# Reading the Interface of a Minibinder for Segregation and Condensation Protein B

The starting design is a 92-residue minibinder, two helices joined by an acidic loop, set against segregation and condensation protein B from Eubacteriales. All structures and outcomes here are computed, and none has been confirmed by experiment.

Target sequence: MKQNLTQQIEALLFAWGDALSYRRIGNILEVEVDEVKAAIEALKAQYADASRGIHLIEVNQSVQLASKKEVADVVEKLFKTDKKRGLSGGLLEVLAIVAYRQPVTKLEIEAIRGVKSDRALQALSALDFVYVSGKLEQIGRPNLYSTTTHFLKKFGLRNLRELPPIESFDRLQIALTSEEELIINE

Starting binder: SKEKRKKLKKLLKKAKKAFKKFEKSYKKKKEKINKEKEEVFDDDDDDDDDESFFKLFKLNRKLRKLNEHYEKQYYKYLLLFYGINAAILAAR

The predicted pose of the binder on its target:
Amino acid sequence: MKQNLTQQIEALLFAWGDALSYRRIGNILEVEVDEVKAAIEALKAQYADASRGIHLIEVNQSVQLASKKEVADVVEKLFKTDKKRGLSGGLLEVLAIVAYRQPVTKLEIEAIRGVKSDRALQALSALDFVYVSGKLEQIGRPNLYSTTTHFLKKFGLRNLRELPPIESFDRLQIALTSEEELIINE
Amino acid sequence: SKEKRKKLKKLLKKAKKAFKKFEKSYKKKKEKINKEKEEVFDDDDDDDDDESFFKLFKLNRKLRKLNEHYEKQYYKYLLLFYGINAAILAAR
């Protein structure tokens, strides 16, 4: 058996987060399918220890990491919404201003909000939702802020044009009606 | 302008109404999945623990995808609410 094969398979299954076929694992690791199956059996034996919270599930010549039945109630808590750990109202307020008015300076954000926004911008930068996209050609060369591609991914947007339009009453009303109908018909 | 702020406030109300309908749809879908999970537990007459566990694993995956969709839409609605509020403030 190839050295570290079980370790490599474990890492692939963890990083992928879904089922991988034995053939695909063999292709990636440049080993035969029978060798992959043998390593999977060795991993199953390692996970049989009651102290482990995960195991392997095999379906249709594929394998996946899954949590054990014994911890299902704890794992189920992950699928509940926890609004207490979401973005604060202040962070969302600054993020919305950047999203709709980018590129934008801190002073422009503060003029709209009426409050200092240094900490909110730092927090949004740390979360990789905003970044300094340039400098304004003005005395002091203040930073210009824009949203990141991580912001687009997190909010399920392919591009900024998918932001709900707020500059036109008629366009926003049409967009909300269309979104409402899609949700109802699902 | 006063007229612009009034229009924006009406749109905020409409957006919040759309969000409530979205949350109701999500809760209904979540309840359906949870009921299906309960039916797997109640169907113990089939003594295939691997088959029952596999069914629960698929239902949990379906729930995870539903929750991921809800989270993305939730953030889109919040962004819309705060965007409209910012536009109202800017129109003062």
């Amino acid at each position: 058996m190839k050295q570290n094969l079980t370790q490599q398979i474990e890492a692939l299954l963890f990083a992928w987060g879904d089922a991988l076929s034995y053939r695909r694992i063999g292709n990636i690791l440049e080993v035969e399918v029978d060798e992959v199956k043998a390593a999977i059996e060795a991993l199953k034996a390692q996970y049989a220890d009651a102290s482990r919270g995960i195991h392997l599930i095999e379906v249709n010549q594929s394998v996946q990491l899954a949590s054990k039945k014994e911890v299902a109630d704890v794992v189920e808590k992950l699928f509940k919404t926890d609004k207490k750990r979401g973005l604060s109202g202040g962070l969302l307020e600054v993020l919305a201003i950047v999203a709709y008015r980018q590129p934008v300076t801190k002073l422009e954000i503060e003029a709209i909000r009426g409050v200092k926004s240094d900490r909110a911008l730092q927090a949004l930068s740390a979360l990789d939702f905003v970044y300094v996209s340039g400098k304004l050609e003005q005395i002091g060369r203040p930073n210009l802020y824009s949203t990141t591609t991580h912001f687009l991914k997190k909010f399920g947007l392919r591009n900024l044009r998918e932001l709900p339009p707020i500059e036109s009453f008629d366009r926003l009303q049409i967009a909300l009606t269309s979104e409402e109908e899609l949700i109802i018909n699902e | 302008s006063k007229e612009k702020r009034k229009k924006l406030k009406k749109l905020l109300k409409k957006a919040k109404k759309a969000f409530k309908k979205f949350e109701k749809s999500y809760k209904k879908k979540k309840e359906k999945i949870n009921k299906e999970k309960e039916e797997v537990f109640d169907d113990d007459d089939d003594d295939d623990d691997d088959e029952s566990f596999f069914k629960l694993f698929k239902l949990n995956r379906k729930l995870r995808k539903l929750n991921e969709h809800y989270e993305k839409q939730y953030y889109k609605y919040l962004l819309l609410f705060y965007g409209i509020n910012a536009a109202i403030l800017a129109a003062r």

Helix 2 makes most of the contacts. Its L79 rests against target L95, A96, F151 and F155, while its Y82 lies along target G89, L92 and E93. From helix 1, K7 and L11 reach target F169. Each step mutates the reference, the best binder so far.

## Step 1

Problem: What do F54Y and Y75G, both in helix 2, do together?

Solution: By the model, binding becomes more likely, and this is the new reference. Position 54 has no lasting contact in either form. Y75 leaned on target F155, whereas glycine only grazes F155 and R85. The binder shifts, its R92 gaining a hydrogen bond to the backbone of target A111 as its F22 leaves target I183. Removing the ring may let the helix settle, but neither mutation is tested alone.

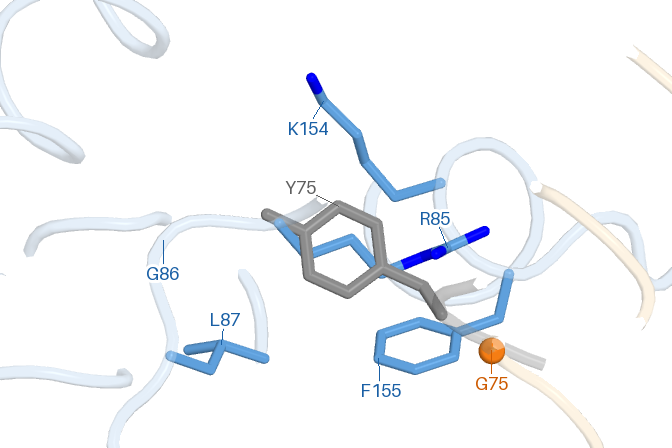
Y75G near target R85 and F155, with the old side chain gray, the new one orange and target residues blue. Only one of the repeated predictions is pictured each time, with dashes for its possible hydrogen bonds; the discussion ignores those that don't recur across predictions.

## Step 2

Problem: How does the binder fare with L11Q in helix 1 and E71Y and K76Q in helix 2?

Solution: It is more likely to bind, by the model, so all three carry forward. Q11 trades nonpolar contacts with target I166, F169 and L172 for a hydrogen bond to the P165 backbone. E71 met target K84 and R85; Y71 instead lies against K83 and hydrogen-bonds to D82. Q76 gives up a salt bridge with target E179 and bonds to the backbone of F155 and G156. Glutamine amides suit exposed backbone, though the pose also moves and the credit cannot be divided.

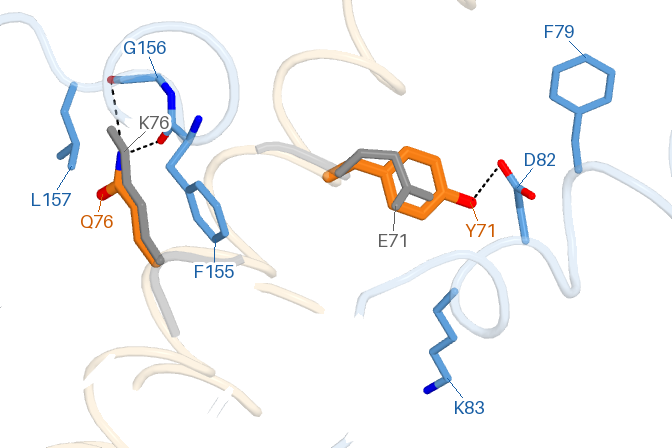
K76Q and E71Y near target D82, K83, F155 and G156, with the old binder overlaid on the new pose.

## Step 3

Problem: Does adding a hydroxyl through F41Y, in helix 1, matter?

Solution: Predicted binding is about as likely as before, and the reference stands. F41 touched target K69, while tyrosine merely brushes A72 and finds no hydrogen-bond partner.

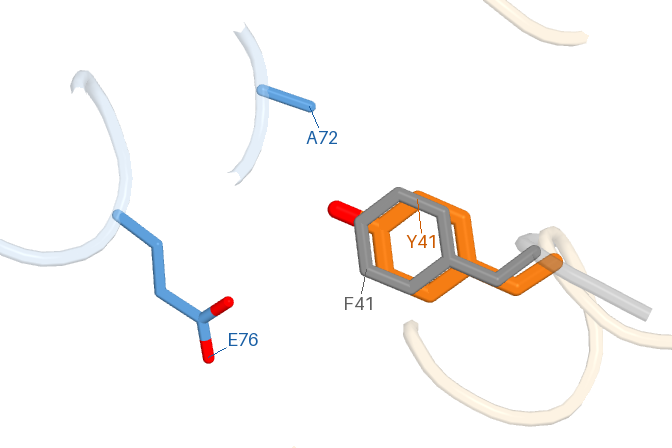
F41Y near target A72 and E76, with the old binder overlaid on the new pose.

## Step 4

Problem: What follows from F57A and Y70H in helix 2?

Solution: The model sees little difference, so neither is kept. F57 only skimmed target Q64, and A57, Y70 and H70 hold no steady contacts. The pose moves and binder K37 loses its salt bridge with target E76, apparently at little cost.

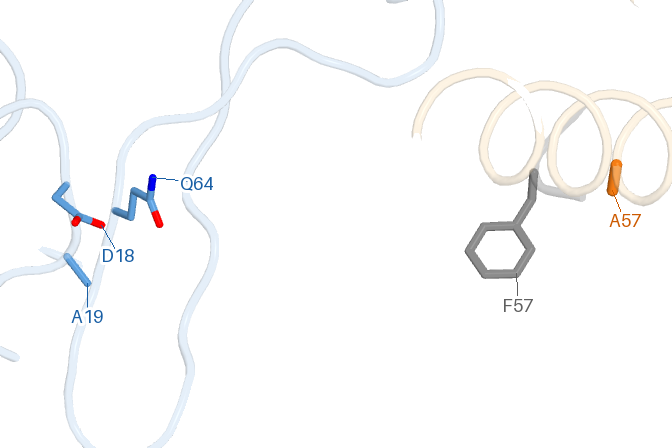
F57A near target D18, A19 and Q64.

## Step 5

Problem: What about Y71H and L80W in helix 2?

Solution: This pair is less likely to bind, by the model, and is dropped. Tryptophan keeps leucine's contacts with target P164 and I166, adding F169 and a hydrogen bond to the P165 backbone. However, H71 loses tyrosine's hold on target D82 and K83, and in the shifted pose binder K72 and L78 leave target F155 and L92. These losses may outweigh the local gain.

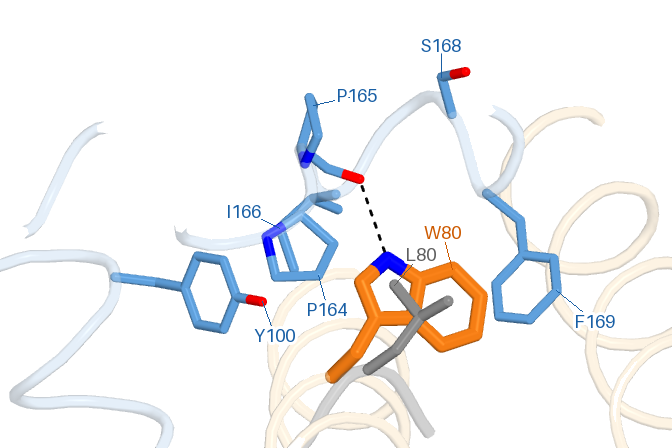
L80W near target P164, I166 and F169, with the old binder overlaid on the new pose.

## Step 6

Problem: What happens with K21E in helix 1 plus H69Y and Y82L in helix 2?

Solution: Binding is far less likely in the model, and the reference stays. The variant cannot be placed reliably. K21 and H69 had no stable partners, whereas Y82 spanned target G89, L92 and E93. Losing that broad ring is a plausible but unisolated cause.

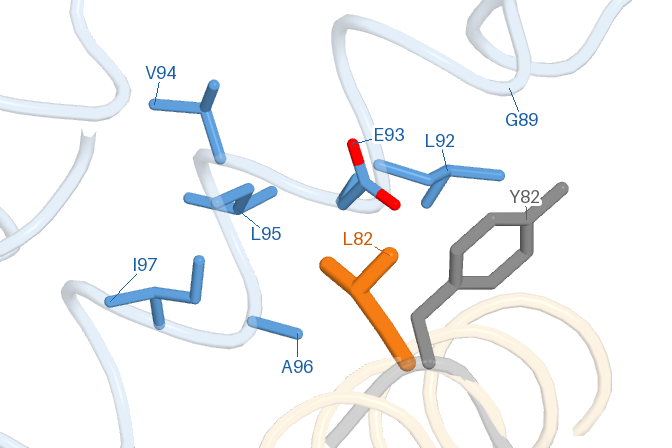
Y82L near target G89, L92 and E93, with the variant overlaid on the earlier pose.

## Step 7

Problem: How do R64H and L79Y, in helix 2, affect the design?

Solution: The model makes it much less likely to bind, so both are discarded. No trustworthy pose emerges. R64 had no regular contact, but L79 sat among target L95, A96, F151 and F155. A larger ring with a polar tip may fit that oily pocket poorly.

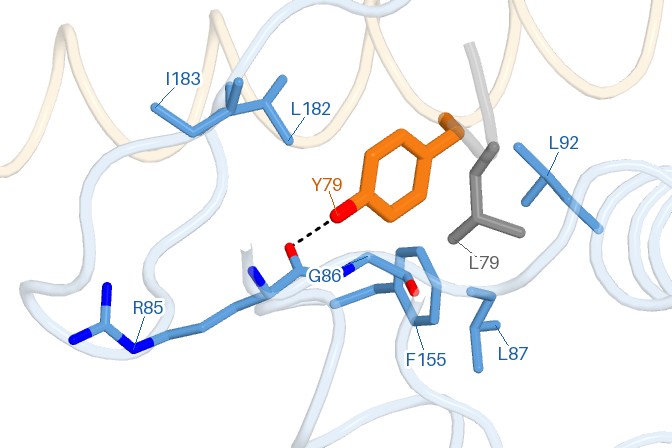
L79Y near target L87, L92 and F155.

## Step 8

Problem: What does N67L, in helix 2, do alone?

Solution: It makes binding more likely, by the model, and gives the new reference. Asparagine scarcely reached target F79, while leucine sits against the ring, probably a better match for its nonpolar face. Binder L63 also joins F79, and binder Y26 and K30 gain hydrogen bonds to target T81, although binder Y71 leaves target K83.

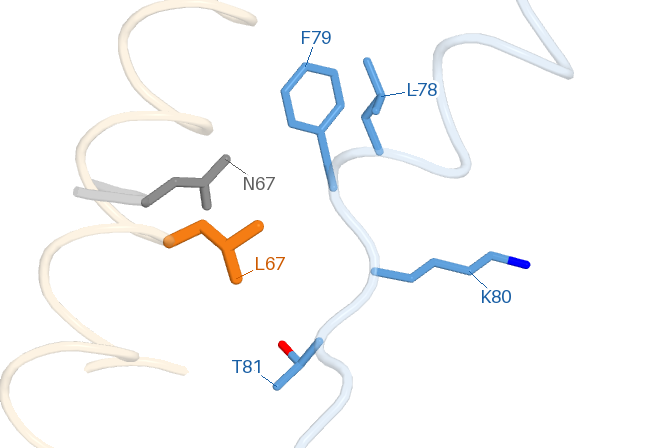
N67L near target F79 and T81.

## Step 9

Problem: How does F41Y behave on this reference?

Solution: The modelled likelihood of binding hardly moves, and F41 remains. Phenylalanine has no firm contact here, and tyrosine only grazes target A72 and E76.

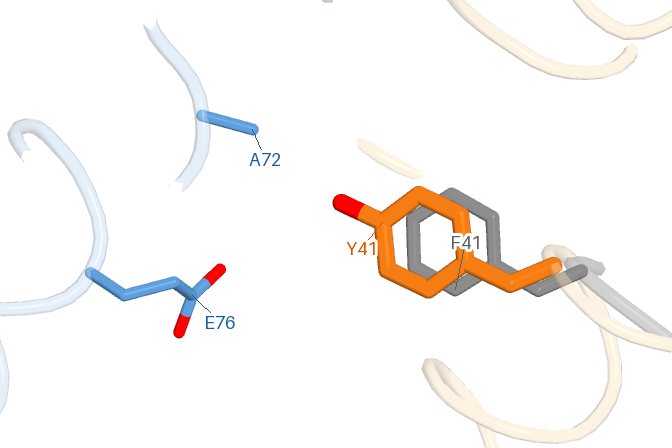
F41Y near target A72 and E76.

## Step 10

Problem: What if F41Y comes with K72I in helix 2?

Solution: The variant is less likely to bind, by the model, and is set aside. Y41 just brushes target K69. K72 lay along target F155 and G156, which the shorter, branched isoleucine hardly reaches. The pose shifts, costing hydrogen bonds to target P165 and T81. Since F41Y alone was neutral, K72I is the likelier cause.

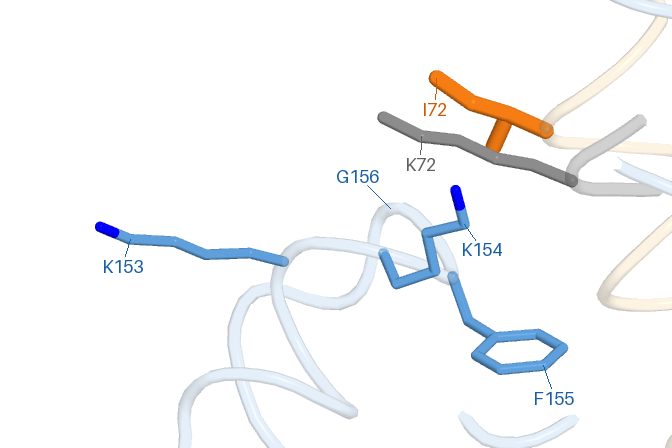
K72I near target F155 and G156.

## Step 11

Problem: What comes of K4E and I33L in helix 1?

Solution: Binding becomes less likely in the model, so the reference holds. Glutamate loosens lysine's contact with target S168, and neither residue at 33 engages the target. Binder E23, Y26 and K30 lose polar links to target K83, T81 and F79, which the local changes do not readily explain.

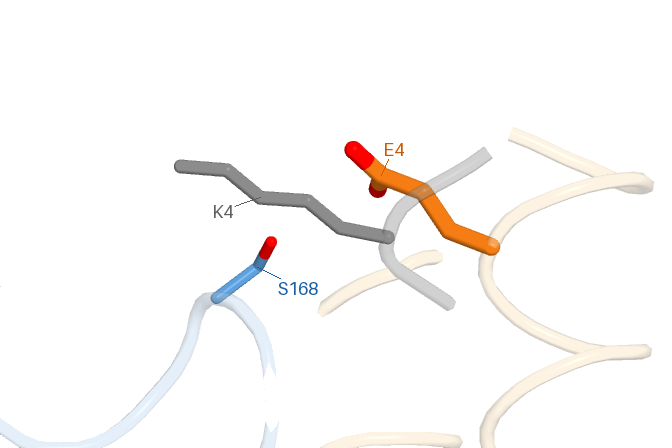
K4E near target S168.

## Step 12

Problem: What is the effect of N60Y in helix 2?

Solution: By the model, binding is far less likely, and N60 stays. Asparagine nestled against target F79, while the tyrosine variant has no dependable pose. There may be too little room for a large side chain.

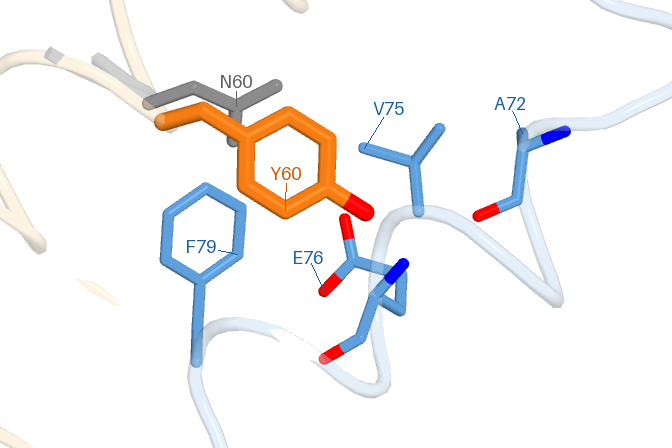
N60Y near target V75, E76 and F79, with the variant overlaid on the earlier pose.

## Step 13

Problem: How do E23L in helix 1, D48N in the loop and F57L in helix 2 combine?

Solution: They leave the design less likely to bind, by the model, and none is retained. E23 and D48 formed salt bridges with target K83 and K69, which neutral replacements cannot make. L57 loses phenylalanine's contacts with target D18 and Q64, and the pose moves. The lost charges may matter, but no mutation is isolated.

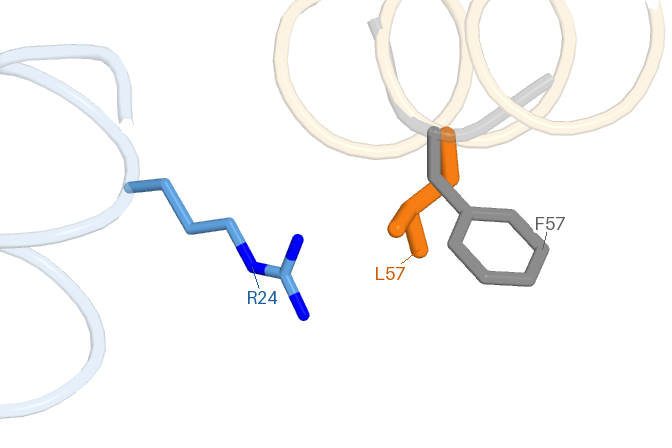
F57L with target R24, the old binder overlaid on the new pose.

## Step 14

Problem: What do N60M, Y82T and A86Y do in helix 2?

Solution: The model finds binding much less likely, leaving the reference unchanged. The complex has no reliable arrangement. Methionine lengthens the side chain facing target F79, threonine removes the ring along target L92 and E93, and tyrosine adds bulk where alanine met target I97 and F169. Any of these could be responsible.

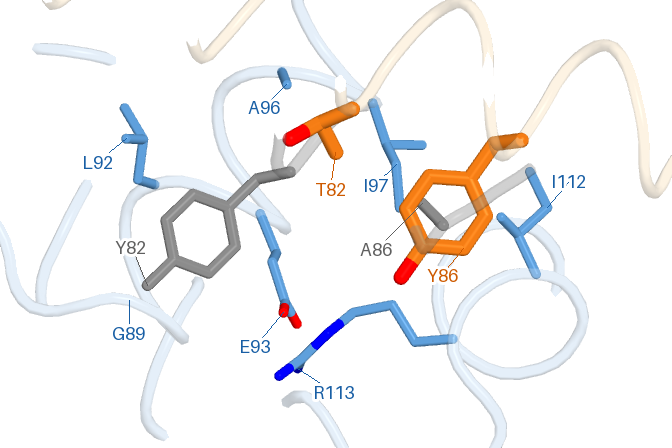
Y82T and A86Y near target L92, E93 and I97.

## Step 15

Problem: Does K29Q, in helix 1, change anything?

Solution: Binding is about equally likely in the model, and K29 is kept. Neither side chain settles against the target, so this charge appears dispensable.

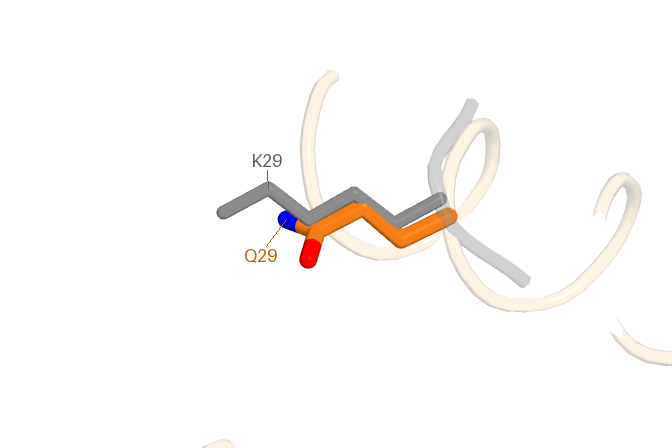
K29Q, with no target residue close enough to draw.

## Step 16

Problem: How about Y74H in helix 2?

Solution: The prediction is essentially unchanged, as is the reference. Histidine loses tyrosine's contact with target K83, suggesting that it contributes little.

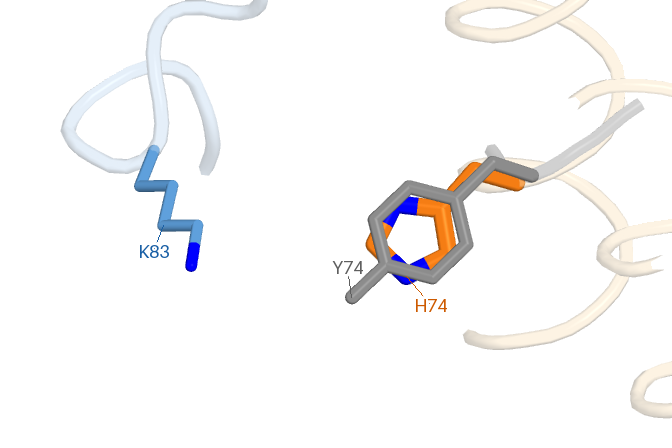
Y74H near target K83.

## Step 17

Problem: What results from L79D in helix 2?

Solution: The design is far less likely to bind, by the model, and L79 remains. No credible pose is found. Aspartate would bury a charge among target L95, A96, F151 and F155. Together with step 7, this suggests that the pocket favors a nonpolar side chain of moderate size.

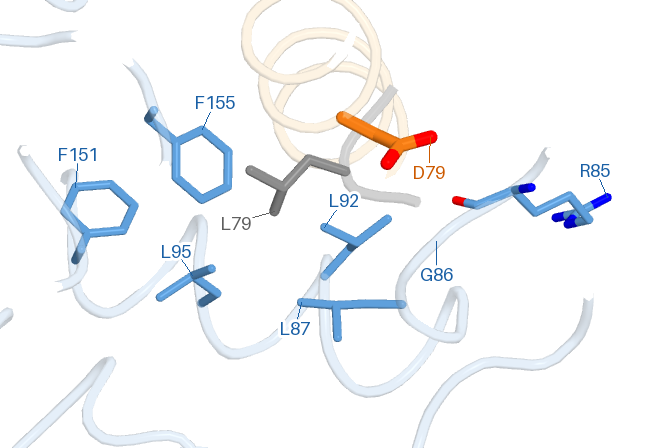
L79D near target L95, F151 and F155.

## What the target asks of a binder

The best design comes from step 8 and carries L11Q, F54Y, N67L, E71Y, Y75G and K76Q. By the model, it is far more likely to bind than the start, and its interface is predicted with confidence.

Final binder: SKEKRKKLKKQLKKAKKAFKKFEKSYKKKKEKINKEKEEVFDDDDDDDDDESFYKLFKLNRKLRKLLEHYYKQYGQYLLLFYGINAAILAAR

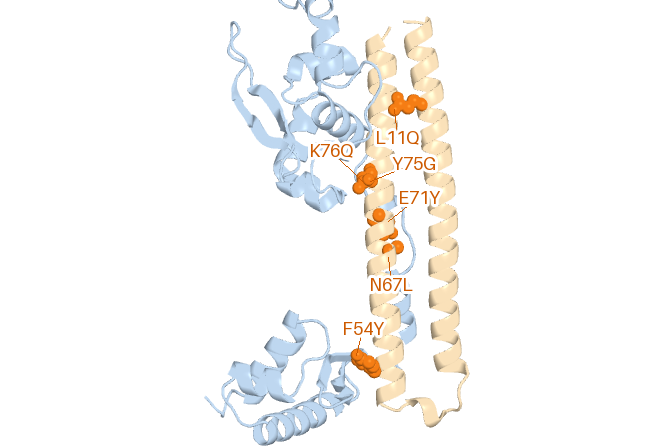
The final complex, with the target pale blue, the binder pale orange and side chains that differ from the start as orange spheres.

The predictions favor two nonpolar anchors on binder helix 2: L79 in the pocket beside target F151 and F155, and L67 against target F79, with a compact N60 nearby. With less certainty, they favor tyrosines at binder 71 and 82, long K72 along target F155, and glutamines at binder 11 and 76 for exposed target backbone. Acidic binder E23 and D48 complement target lysines, while binder Y26 and K30 hydrogen-bond to target T81.

Binder positions 29, 41 and 74 tolerate the substitutions tried. The predictions argue against negative charge at binder 79 and a bulky ring at 60, and more tentatively against enlarging 79, shortening 72 or removing the ring at 82.